The target offers its binder a helical surface of mixed character. Greasy side chains (alanines, a leucine, a phenylalanine) lie among glutamates and arginines, with tyrosines nearby. A binder has to cover the grease, answer charges of both signs, and fit its own bulk into the space available. The target is a carboxymuconolactone decarboxylase family protein from Actinomycetes, and the binder is an 83-residue helical minibinder. Structures and outcomes alike are computed: the effects on binding are estimates from modelled complexes, and no experiment has tested them.

Target sequence: MYRQRLDLAAVSPRAFELIAELELVLQQEGWADARLKGLVRIRVSQLNACGYHLDVHTRAALEGGETQERLNQLAGWRDSPLYSDAERAALAFAESLTQLSGFDVPDDSFGEAERLLGPYNLGNLILIVALGNARDRMYLATRAAPGSVTASERRR
Starting binder sequence: MKLEKMTLSELYSEVLDVLANSGEKIAKKEAKKIFKVIIKKLKDKGLDKEAKELEKLVKKNKLKSYFKAVKKLRKAIEKYKFD

Backbone model:
Amino acid sequence: MYRQRLDLAAVSPRAFELIAELELVLQQEGWADARLKGLVRIRVSQLNACGYHLDVHTRAALEGGETQERLNQLAGWRDSPLYSDAERAALAFAESLTQLSGFDVPDDSFGEAERLLGPYNLGNLILIVALGNARDRMYLATRAAPGSVTASERRR
Amino acid sequence: MKLEKMTLSELYSEVLDVLANSGEKIAKKEAKKIFKVIIKKLKDKGLDKEAKELEKLVKKNKLKSYFKAVKKLRKAIEKYKFD
């Protein structure tokens, strides 16, 4: 059974506030493709095995109009016809930046993302992936419970 | 019942967690419930000015306004050293 080890919002409230506000900024920045951003957030949390954010991001995506069919196939996106070229490039890039295999982000994943998204959207994607990884690590380290568990219940 | 038994510091943590982790629709709904309790507790402590400021921000029902309310609550907790 998972039990929260540490409540970061209680221990470091100002830092936790700034991270939460940055997430809001990245959600609302000028790149309009909320559906693509949602897929990337889910994929990052799949790769990190972060149950908390898998639950959060999946619910947010469905609320925003994402389909269950696309979410069901996301872990196998390379073998699925359900994603656009831009979505596929973003997912490949997000995987490269999350896994850092070979201690690098390869030129081909970067270049394809830059070609299909453009430099401004790619910059936004870099920040979304970086913050998604950071938040996954925060919640994994503290063993935040997935789902409807409140902060008061976590402290027990 | 759980919210009403929580301290202001605990409610601060709860509402910040809701805002950081929920989709916009859910975040607004849950944040409004939590701030209702926060505002009542501030009034019970005689902090009517702070309660009015939060009421104004909560009434807007916008994520940015809820974050402003969170910051004002943190500053009140620090200033009056609750809990």

In the starting model, binder Leu16 lies against target Phe16 and Glu17, while binder Phe67 covers target Ala20, Glu21 and Leu24. Binder Asp17 pairs with target Arg154 and hydrogen-bonds to target Tyr52 and Tyr139. Binder Lys71 and Arg74 form salt bridges with target Glu21 and Glu17. Every edit below is to the binder, and each mutant is compared with the incumbent, the best design so far.

Mutant 1: Glu24 to Thr

Q: Is Glu24 to Thr, in the loop after the first helix, an upgrade over the incumbent for predicted binding?

A: No, it's modelled as a sideways move, and the incumbent stays. Glu24 has no steady partner on the target, and Thr24 only grazes target Glu63. With so little contact before or after, a small effect is unsurprising.

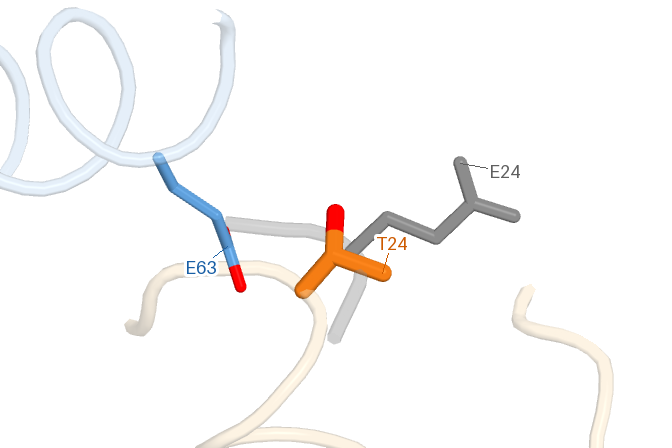
Close-up of Glu24 to Thr, with the old side chain gray, the new one orange and the target's Glu63 blue. The close-ups each come from a single predicted structure, whose polar contacts are dashed; the text counts only contacts that most of the models share.

Mutant 2: Ser22 to Gly

Q: Would the Ser22 to Gly mutant bind the target weaker than the incumbent, or stronger?

A: Stronger, most likely, by the prediction, and it becomes the new incumbent. Ser22, in the same loop, lightly meets target Val56; Gly22 lightly meets target Gln27, Val56 and Ala60. The binder also shifts: Asp17 gains contact with target Tyr139 but loses its salt bridge with target Arg154. Perhaps the smaller glycine lets the loop settle better.

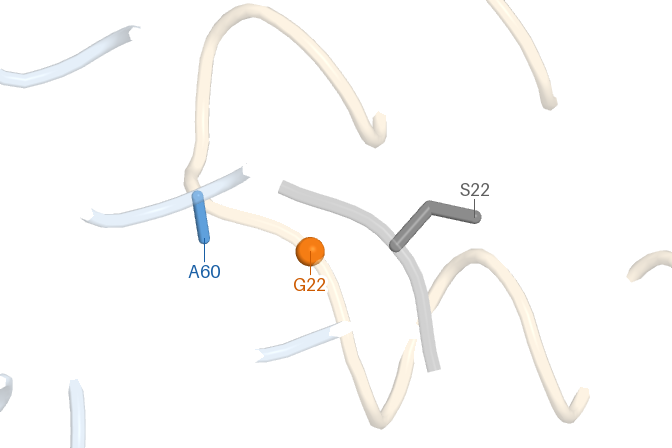
Close-up of Ser22 to Gly beside the target's Ala60.

Mutant 3: Leu16 to Met, Ala20 to Val, Glu24 to Asp

Q: True or false: Leu16 to Met, Ala20 to Val and Glu24 to Asp together strengthen binding to the target.

A: False; predicted binding gets weaker, and the incumbent stays. Before the edits, Leu16 lies against target Phe16 and Glu17, Ala20 against target Ala20, and Glu24 just reaches target Gln28. The model places none of the three replacements reliably, and this mutant alone can't say which edit does the harm.

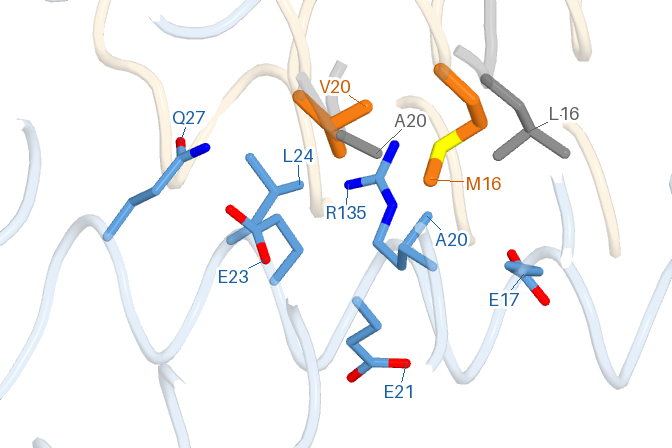
Close-up of Leu16 to Met and Ala20 to Val, with the target's Glu17, Ala20, Glu21, Glu23, Leu24, Gln27 and Arg135.

Mutant 4: Leu16 to Met

Q: If you can, please tell me: with Leu16 to Met alone, does the binder become less sticky toward the target?

A: Yes, less sticky, the model predicts, so the incumbent stays. Leu16, on the first helix, covers target Phe16 and Glu17, and Met16 has no dependable position. Both side chains are greasy, so simple polarity doesn't explain the loss. The edit does harm by itself, though, which makes it a likely contributor to the previous result.

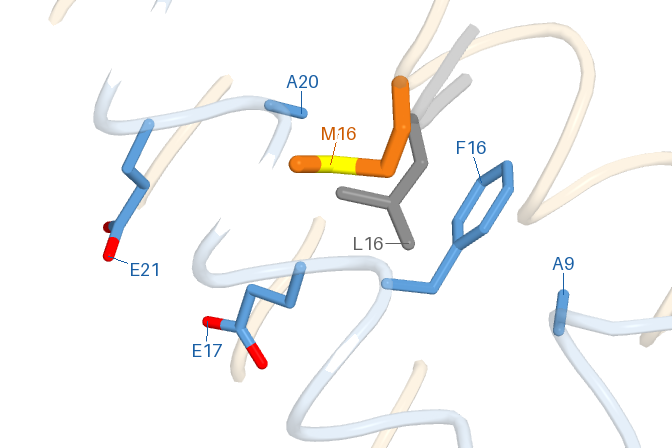
Close-up of Leu16 to Met, with the target's Ala9, Phe16, Glu17, Ala20 and Glu21.

Mutant 5: Gly23 to Tyr, Lys71 to Asn, Arg74 to Tyr

Q: Is the set Gly23 to Tyr, Lys71 to Asn and Arg74 to Tyr a neutral change as far as binding goes?

A: No, it's detrimental, and by a large predicted margin; the incumbent stays. Loop residue Gly23 skims target Ala60. On the last helix, Lys71 pairs with target Glu21, and Arg74 pairs with target Glu17 despite lying near the like-charged target Arg14. The new side chains have no trustworthy placement. Asn and Tyr carry no positive charge to answer those glutamates, which may account for part of the loss, but the three edits aren't separated.

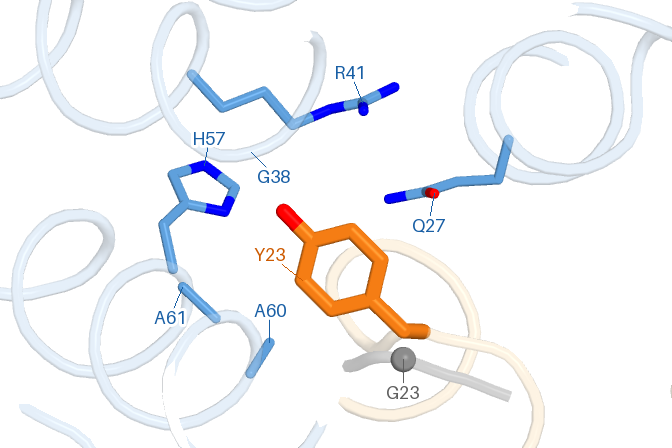
Close-up of Gly23 to Tyr, with the target's Gln27, Gly38, Arg41, His57, Ala60 and Ala61.

Mutant 6: Ala20 to Tyr, Gly22 to Tyr

Q: Would you kindly tell me whether Ala20 to Tyr with Gly22 to Tyr is a gain or a loss for binding, in your view?

A: Seemingly a loss, and a large one in the model, so the incumbent stays. Ala20 rests on target Ala20, and Gly22 lightly meets target Gln27, Val56 and Ala60. Neither tyrosine can be placed with confidence. Both are far bulkier than what they replace, so crowding is a reasonable inference.

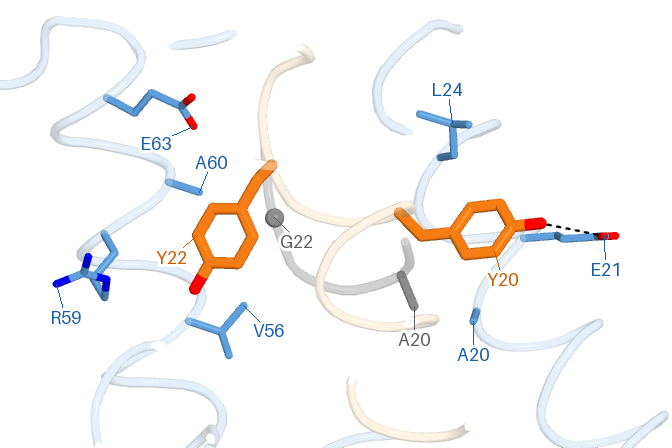
Close-up of Ala20 to Tyr and Gly22 to Tyr, with the target's Ala20, Glu21, Leu24, Val56, Arg59, Ala60 and Glu63.

Mutant 7: Ala20 to Tyr

Q: Is Ala20 to Tyr, now without a second edit, an upgrade over the incumbent for binding?

A: No, it's a predicted downgrade, and the incumbent stays. The alanine-to-alanine contact with the target gives way to a tyrosine of uncertain position, probably too large for the spot. The loss is less severe than for the double mutant, which hints that Gly22 to Tyr adds harm of its own.

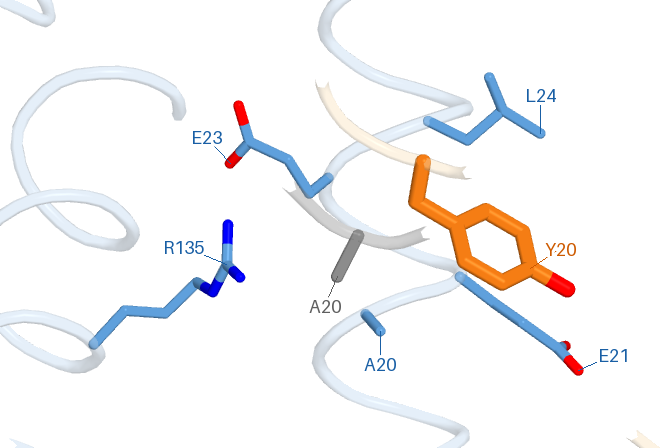
Close-up of Ala20 to Tyr, with the target's Ala20, Glu21, Glu23, Leu24 and Arg135.

Mutant 8: Asp17 to Lys, Phe67 to Tyr, Arg74 to Lys

Q: Would the mutant with Asp17 to Lys, Phe67 to Tyr and Arg74 to Lys bind the target weaker than the incumbent, or stronger?

A: Weaker, most likely, on the model's estimate; the incumbent stays. Asp17 gives up its hydrogen bonds to target Tyr52 and Tyr139, and Lys17 lies against target Phe16 instead. Tyr67 keeps target Leu24 and gains Gln28 but leaves Ala20 and Glu21. Lys74 swaps its salt bridge from target Glu17 to Glu21. The whole binder shifts, so no single edit can be blamed.

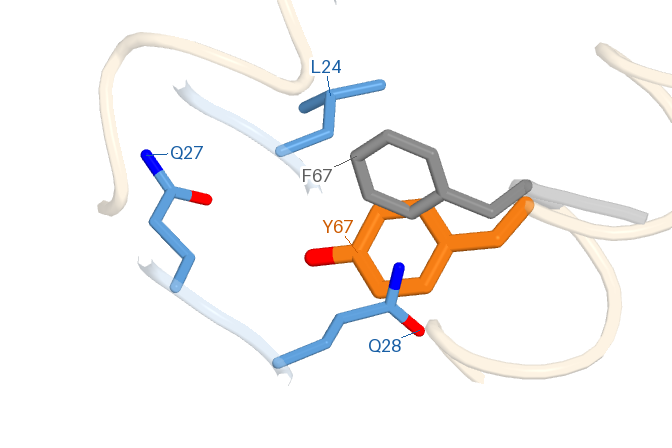
Close-up of Phe67 to Tyr, the old binder laid onto the new pose, with the target's Leu24, Gln27 and Gln28.

Mutant 9: Leu16 to Glu

Q: True or false: Leu16 to Glu strengthens binding to the target.

A: False; binding gets much weaker in the prediction, and the incumbent stays. Leu16 covers target Phe16 and Glu17, whereas Glu16 has no settled position. A negative charge is a poor match for a greasy phenylalanine and a like-charged glutamate, which likely explains the drop.

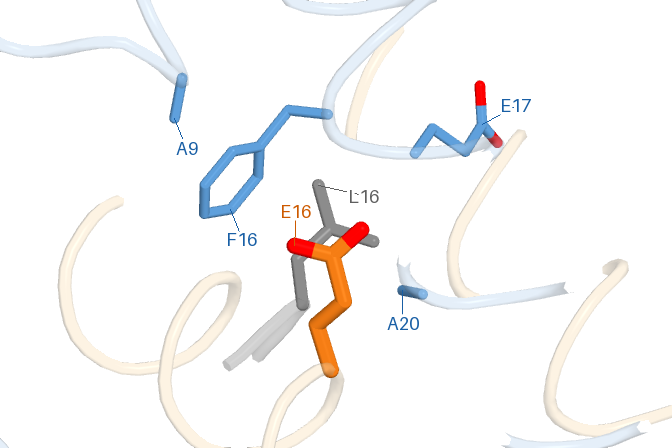
Close-up of Leu16 to Glu, with the target's Ala9, Phe16, Glu17 and Ala20.

Mutant 10: Glu14 to Asp, Leu16 to Val, Phe67 to Asp

Q: If you can, please tell me: with Glu14 to Asp, Leu16 to Val and Phe67 to Asp, does the binder become less sticky toward the target?

A: Yes, less sticky, by the model's reckoning, and the incumbent stays. Glu14 has no steady partner in this incumbent, but Leu16 covers target Phe16 and Glu17, and Phe67 covers target Ala20, Glu21 and Leu24. All three new side chains are poorly defined. Asp67 brings charge to a greasy contact beside a target glutamate, a plausible cause, though the edits come together.

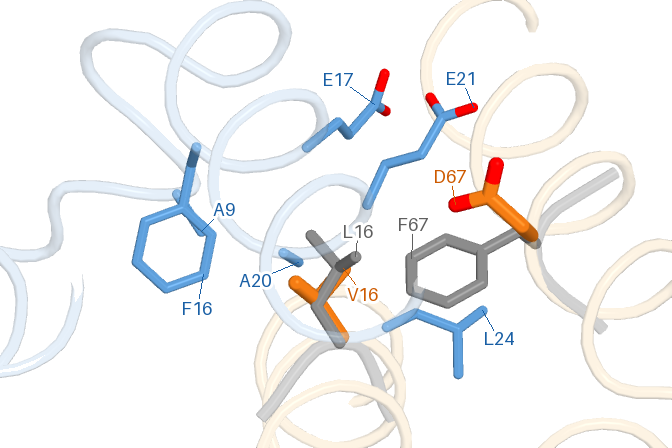
Close-up of Phe67 to Asp and Leu16 to Val, with the target's Ala9, Phe16, Glu17, Ala20, Glu21 and Leu24.

Mutant 11: Asp17 to Val, Tyr66 to Phe

Q: Is Asp17 to Val with Tyr66 to Phe a neutral change as far as binding goes?

A: No, it's beneficial, the model predicts, and this mutant becomes the incumbent. Asp17 loses its hydrogen bonds to target Tyr52 and Tyr139, and Val17 lies against target Arg154. Residue 66 has no steady target contact before or after. Elsewhere, binder Ser13 gains a hydrogen bond to the backbone of target Ala9. These contacts don't clearly explain the gain, and the two edits share the credit.

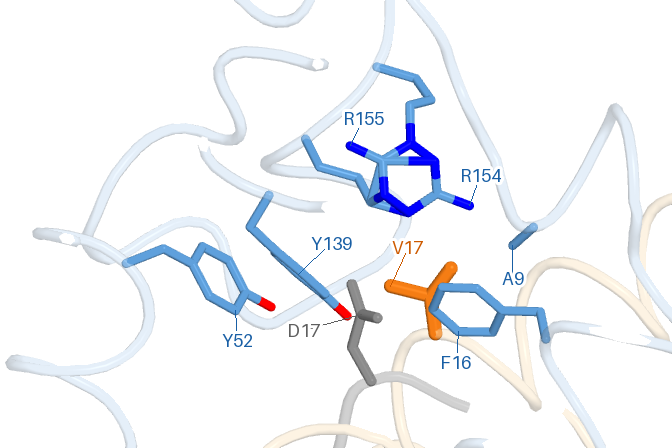
Close-up of Asp17 to Val, with the target's Ala9, Phe16, Tyr52, Tyr139, Arg154 and Arg155.

Mutant 12: Glu24 to Thr

Q: Would you kindly tell me whether Glu24 to Thr, retried on the current incumbent, is a gain or a loss for binding, in your view?

A: Seemingly a gain, in the model's estimate, and it becomes the incumbent. Glu24 only skims target Glu63; Thr24 settles against target Ala60 and Glu63. Removing a negative charge beside a glutamate probably helps. The same edit makes no real difference in the starting design, so its value appears to depend on the rest of the binder.

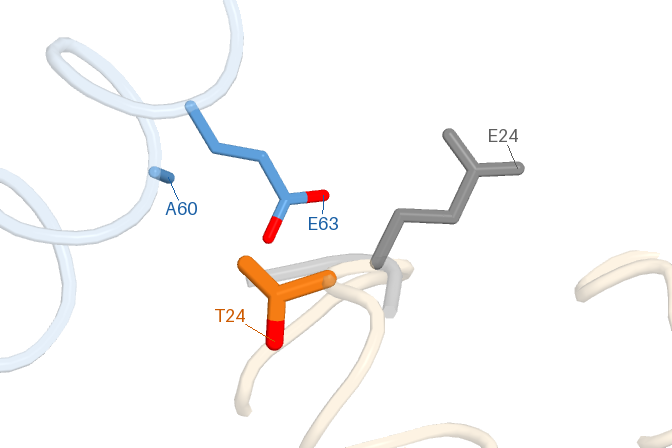
Close-up of Glu24 to Thr, with the target's Ala60 and Glu63.

Mutant 13: Thr24 to Asp

Q: Is Thr24 to Asp an upgrade over the incumbent for binding?

A: No, it's a downgrade, and a large one by prediction; the incumbent stays. Thr24 rests on target Ala60 and Glu63. Asp24 forms a salt bridge with target Arg59 but sits near the like-charged Glu63. That repulsion may outweigh the new pairing.

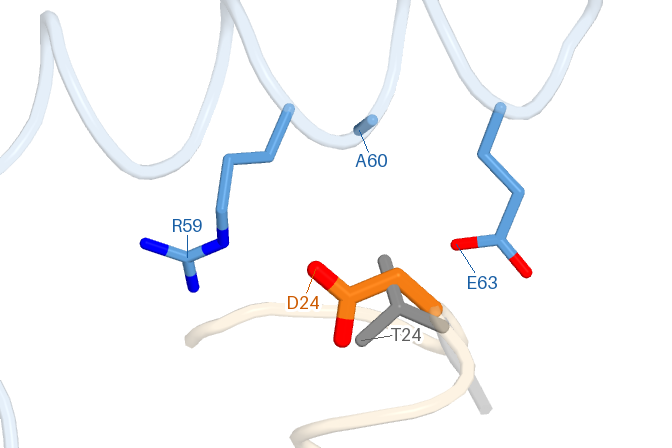
Close-up of Thr24 to Asp, with the target's Arg59, Ala60 and Glu63.

Mutant 14: Ser13 to Ala, Asn21 to Asp, Phe67 to Met

Q: Would the mutant with Ser13 to Ala, Asn21 to Asp and Phe67 to Met bind the target weaker than the incumbent, or stronger?

A: Weaker, most likely, says the model, so the incumbent stays. Ala13 still touches target Ala9 and Ala10 but loses the hydrogen bond to Ala9's backbone. Asp21 keeps target Tyr52 and Val56 and adds a salt bridge with Arg135. Met67 holds target Ala20 and Glu21 but drops Leu24. That lost greasy contact may matter, though the trio can't be untangled here.

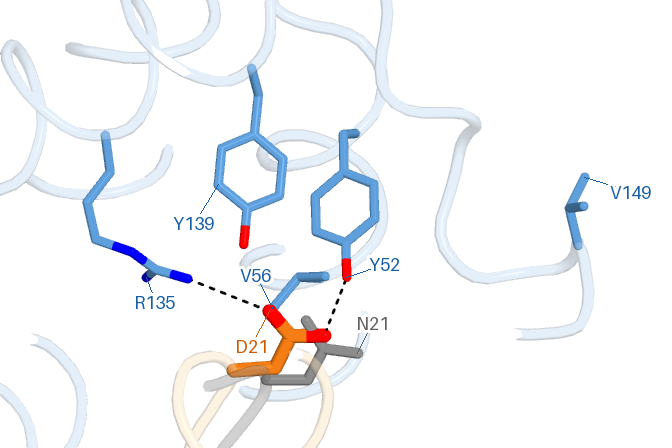
Close-up of Asn21 to Asp, with the target's Tyr52, Val56, Arg135, Tyr139 and Val149.

Mutant 15: Ser13 to Ala, Asn21 to Asp, Leu63 to Met

Q: True or false: Ser13 to Ala, Asn21 to Asp and Leu63 to Met together strengthen binding to the target.

A: True, binding improves in the prediction, and this mutant becomes the incumbent. Ala13 again keeps target Ala9 and Ala10 without the hydrogen bond. Asp21 holds target Tyr52 and Val56, this time with no salt bridge to Arg135, and Met63 stays against target Leu24 as Leu63 does. The contacts hardly change, so they don't explain the gain, and no edit earns it alone.

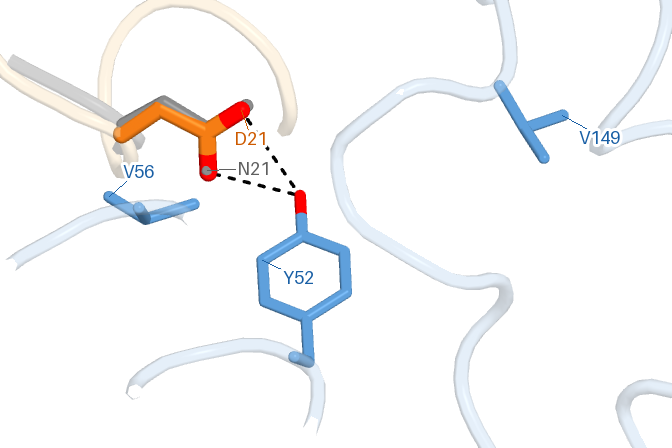
Close-up of Asn21 to Asp, with the target's Tyr52, Val56 and Val149.

Mutant 16: Phe67 to Leu

Q: If you can, please tell me: with Phe67 to Leu, does the binder become less sticky toward the target?

A: Yes, less sticky, and by a large predicted margin; the incumbent stays. Phe67 covers target Ala20, Glu21 and Leu24, while Leu67 keeps only Glu21 and Leu24. Leucine is greasy too, but smaller and not aromatic, so it probably fills the site less well.

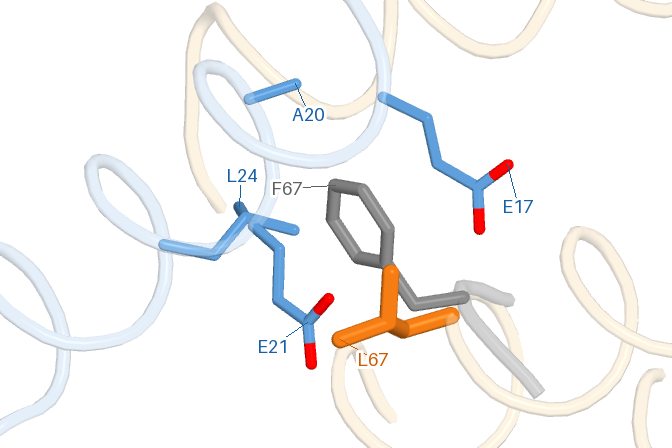
Close-up of Phe67 to Leu, with the target's Glu17, Ala20, Glu21 and Leu24.

Mutant 17: Lys64 to Met

Q: Is Lys64 to Met, on the last helix, a neutral change as far as binding goes?

A: Yes, neutral, on the model's estimate, and the incumbent stays. Lys64 lightly meets target Leu24 and Gln28; Met64 lies more firmly against Leu24. The extra greasy contact brings no predicted benefit, and the contacts don't say why.

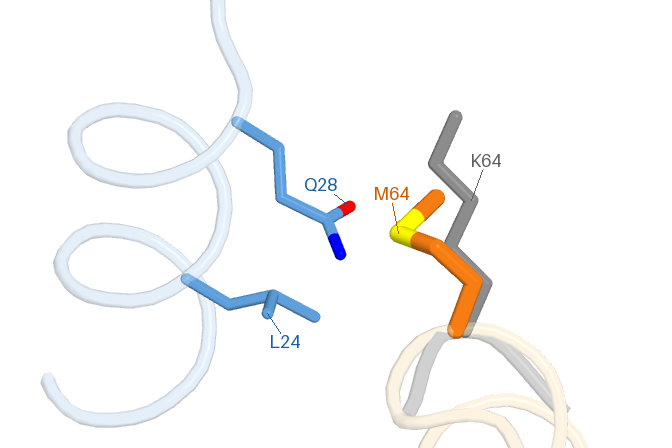
Close-up of Lys64 to Met, with the target's Leu24 and Gln28.

Mutant 18: Ile26 to Glu, Lys62 to Glu, Phe67 to Leu

Q: Would you kindly tell me whether Ile26 to Glu, Lys62 to Glu and Phe67 to Leu together are a gain or a loss for binding, in your view?

A: Seemingly a loss, and a large one in the model, so the incumbent stays. Ile26 gives up a light touch on target Arg59, and residue 62 has no steady contact either way. Leu67 still reaches target Ala20, Glu21 and Leu24, but the binder shifts and Glu14 loses its salt bridge with target Arg155. Phe67 to Leu is already costly alone, so the other two edits can't be judged.

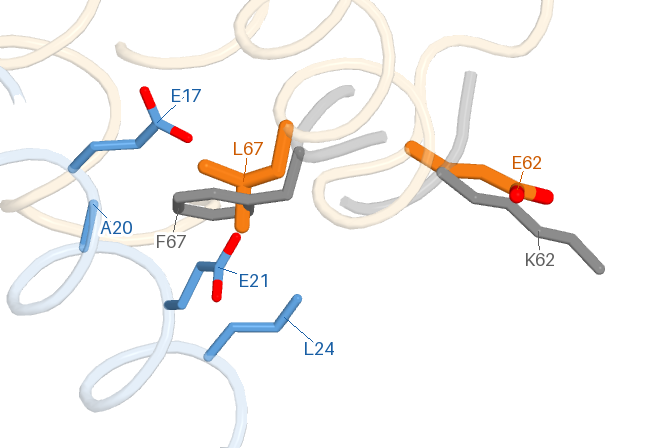
Close-up of Phe67 to Leu and Lys62 to Glu, with the target's Glu17, Ala20, Glu21 and Leu24.

The overall best is therefore the mutant that brings in Ala13, Asp21 and Met63 on top of Gly22, Val17, Phe66 and Thr24. It is predicted to bind far better than the starting design.

Final binder sequence: MKLEKMTLSELYAEVLVVLADGGTKIAKKEAKKIFKVIIKKLKDKGLDKEAKELEKLVKKNKMKSFFKAVKKLRKAIEKYKFD

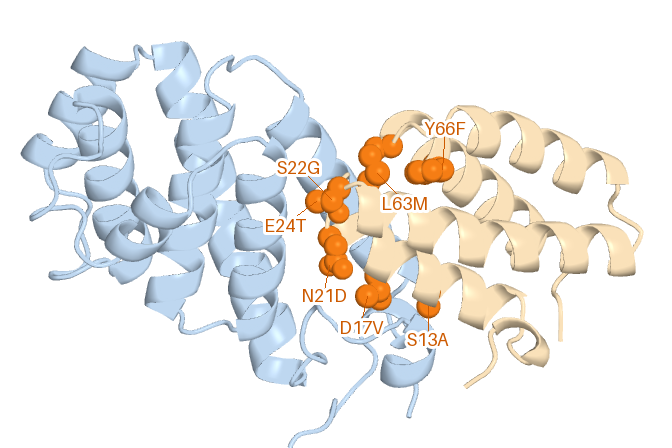
The whole final complex, target pale blue and binder pale orange, with the side chains that differ from the start as orange spheres.

Q: What does this target want from a binder?

A: The predictions favor a greasy core at two binder positions. Position 16 wants leucine against target Phe16 and Glu17: methionine alone costs binding, glutamate costs far more, and valine appears only in a losing set. Position 67 wants phenylalanine over target Ala20, Glu21 and Leu24: leucine alone is much worse, and tyrosine, aspartate and methionine all appear in losing sets.

Small residues suit the tight places. Position 20 favors alanine over tyrosine, and valine fares no better in its one mixed test. In the loop, glycine beats serine at 22, and tyrosine there looks harmful. Position 24 favors uncharged threonine near target Glu63, though its benefit depends on the surrounding design; aspartate is best avoided.

At the rim, charge should oppose charge. Lys71 and Arg74 answer target Glu21 and Glu17, and Glu14 answers target Arg155. The mutant that removes both Lys71 and Arg74 does badly, but it also carries a loop edit, so that lesson stays tentative. So do the gains from Val17 with Phe66, and from Ala13, Asp21 and Met63, because those edits are never tested singly.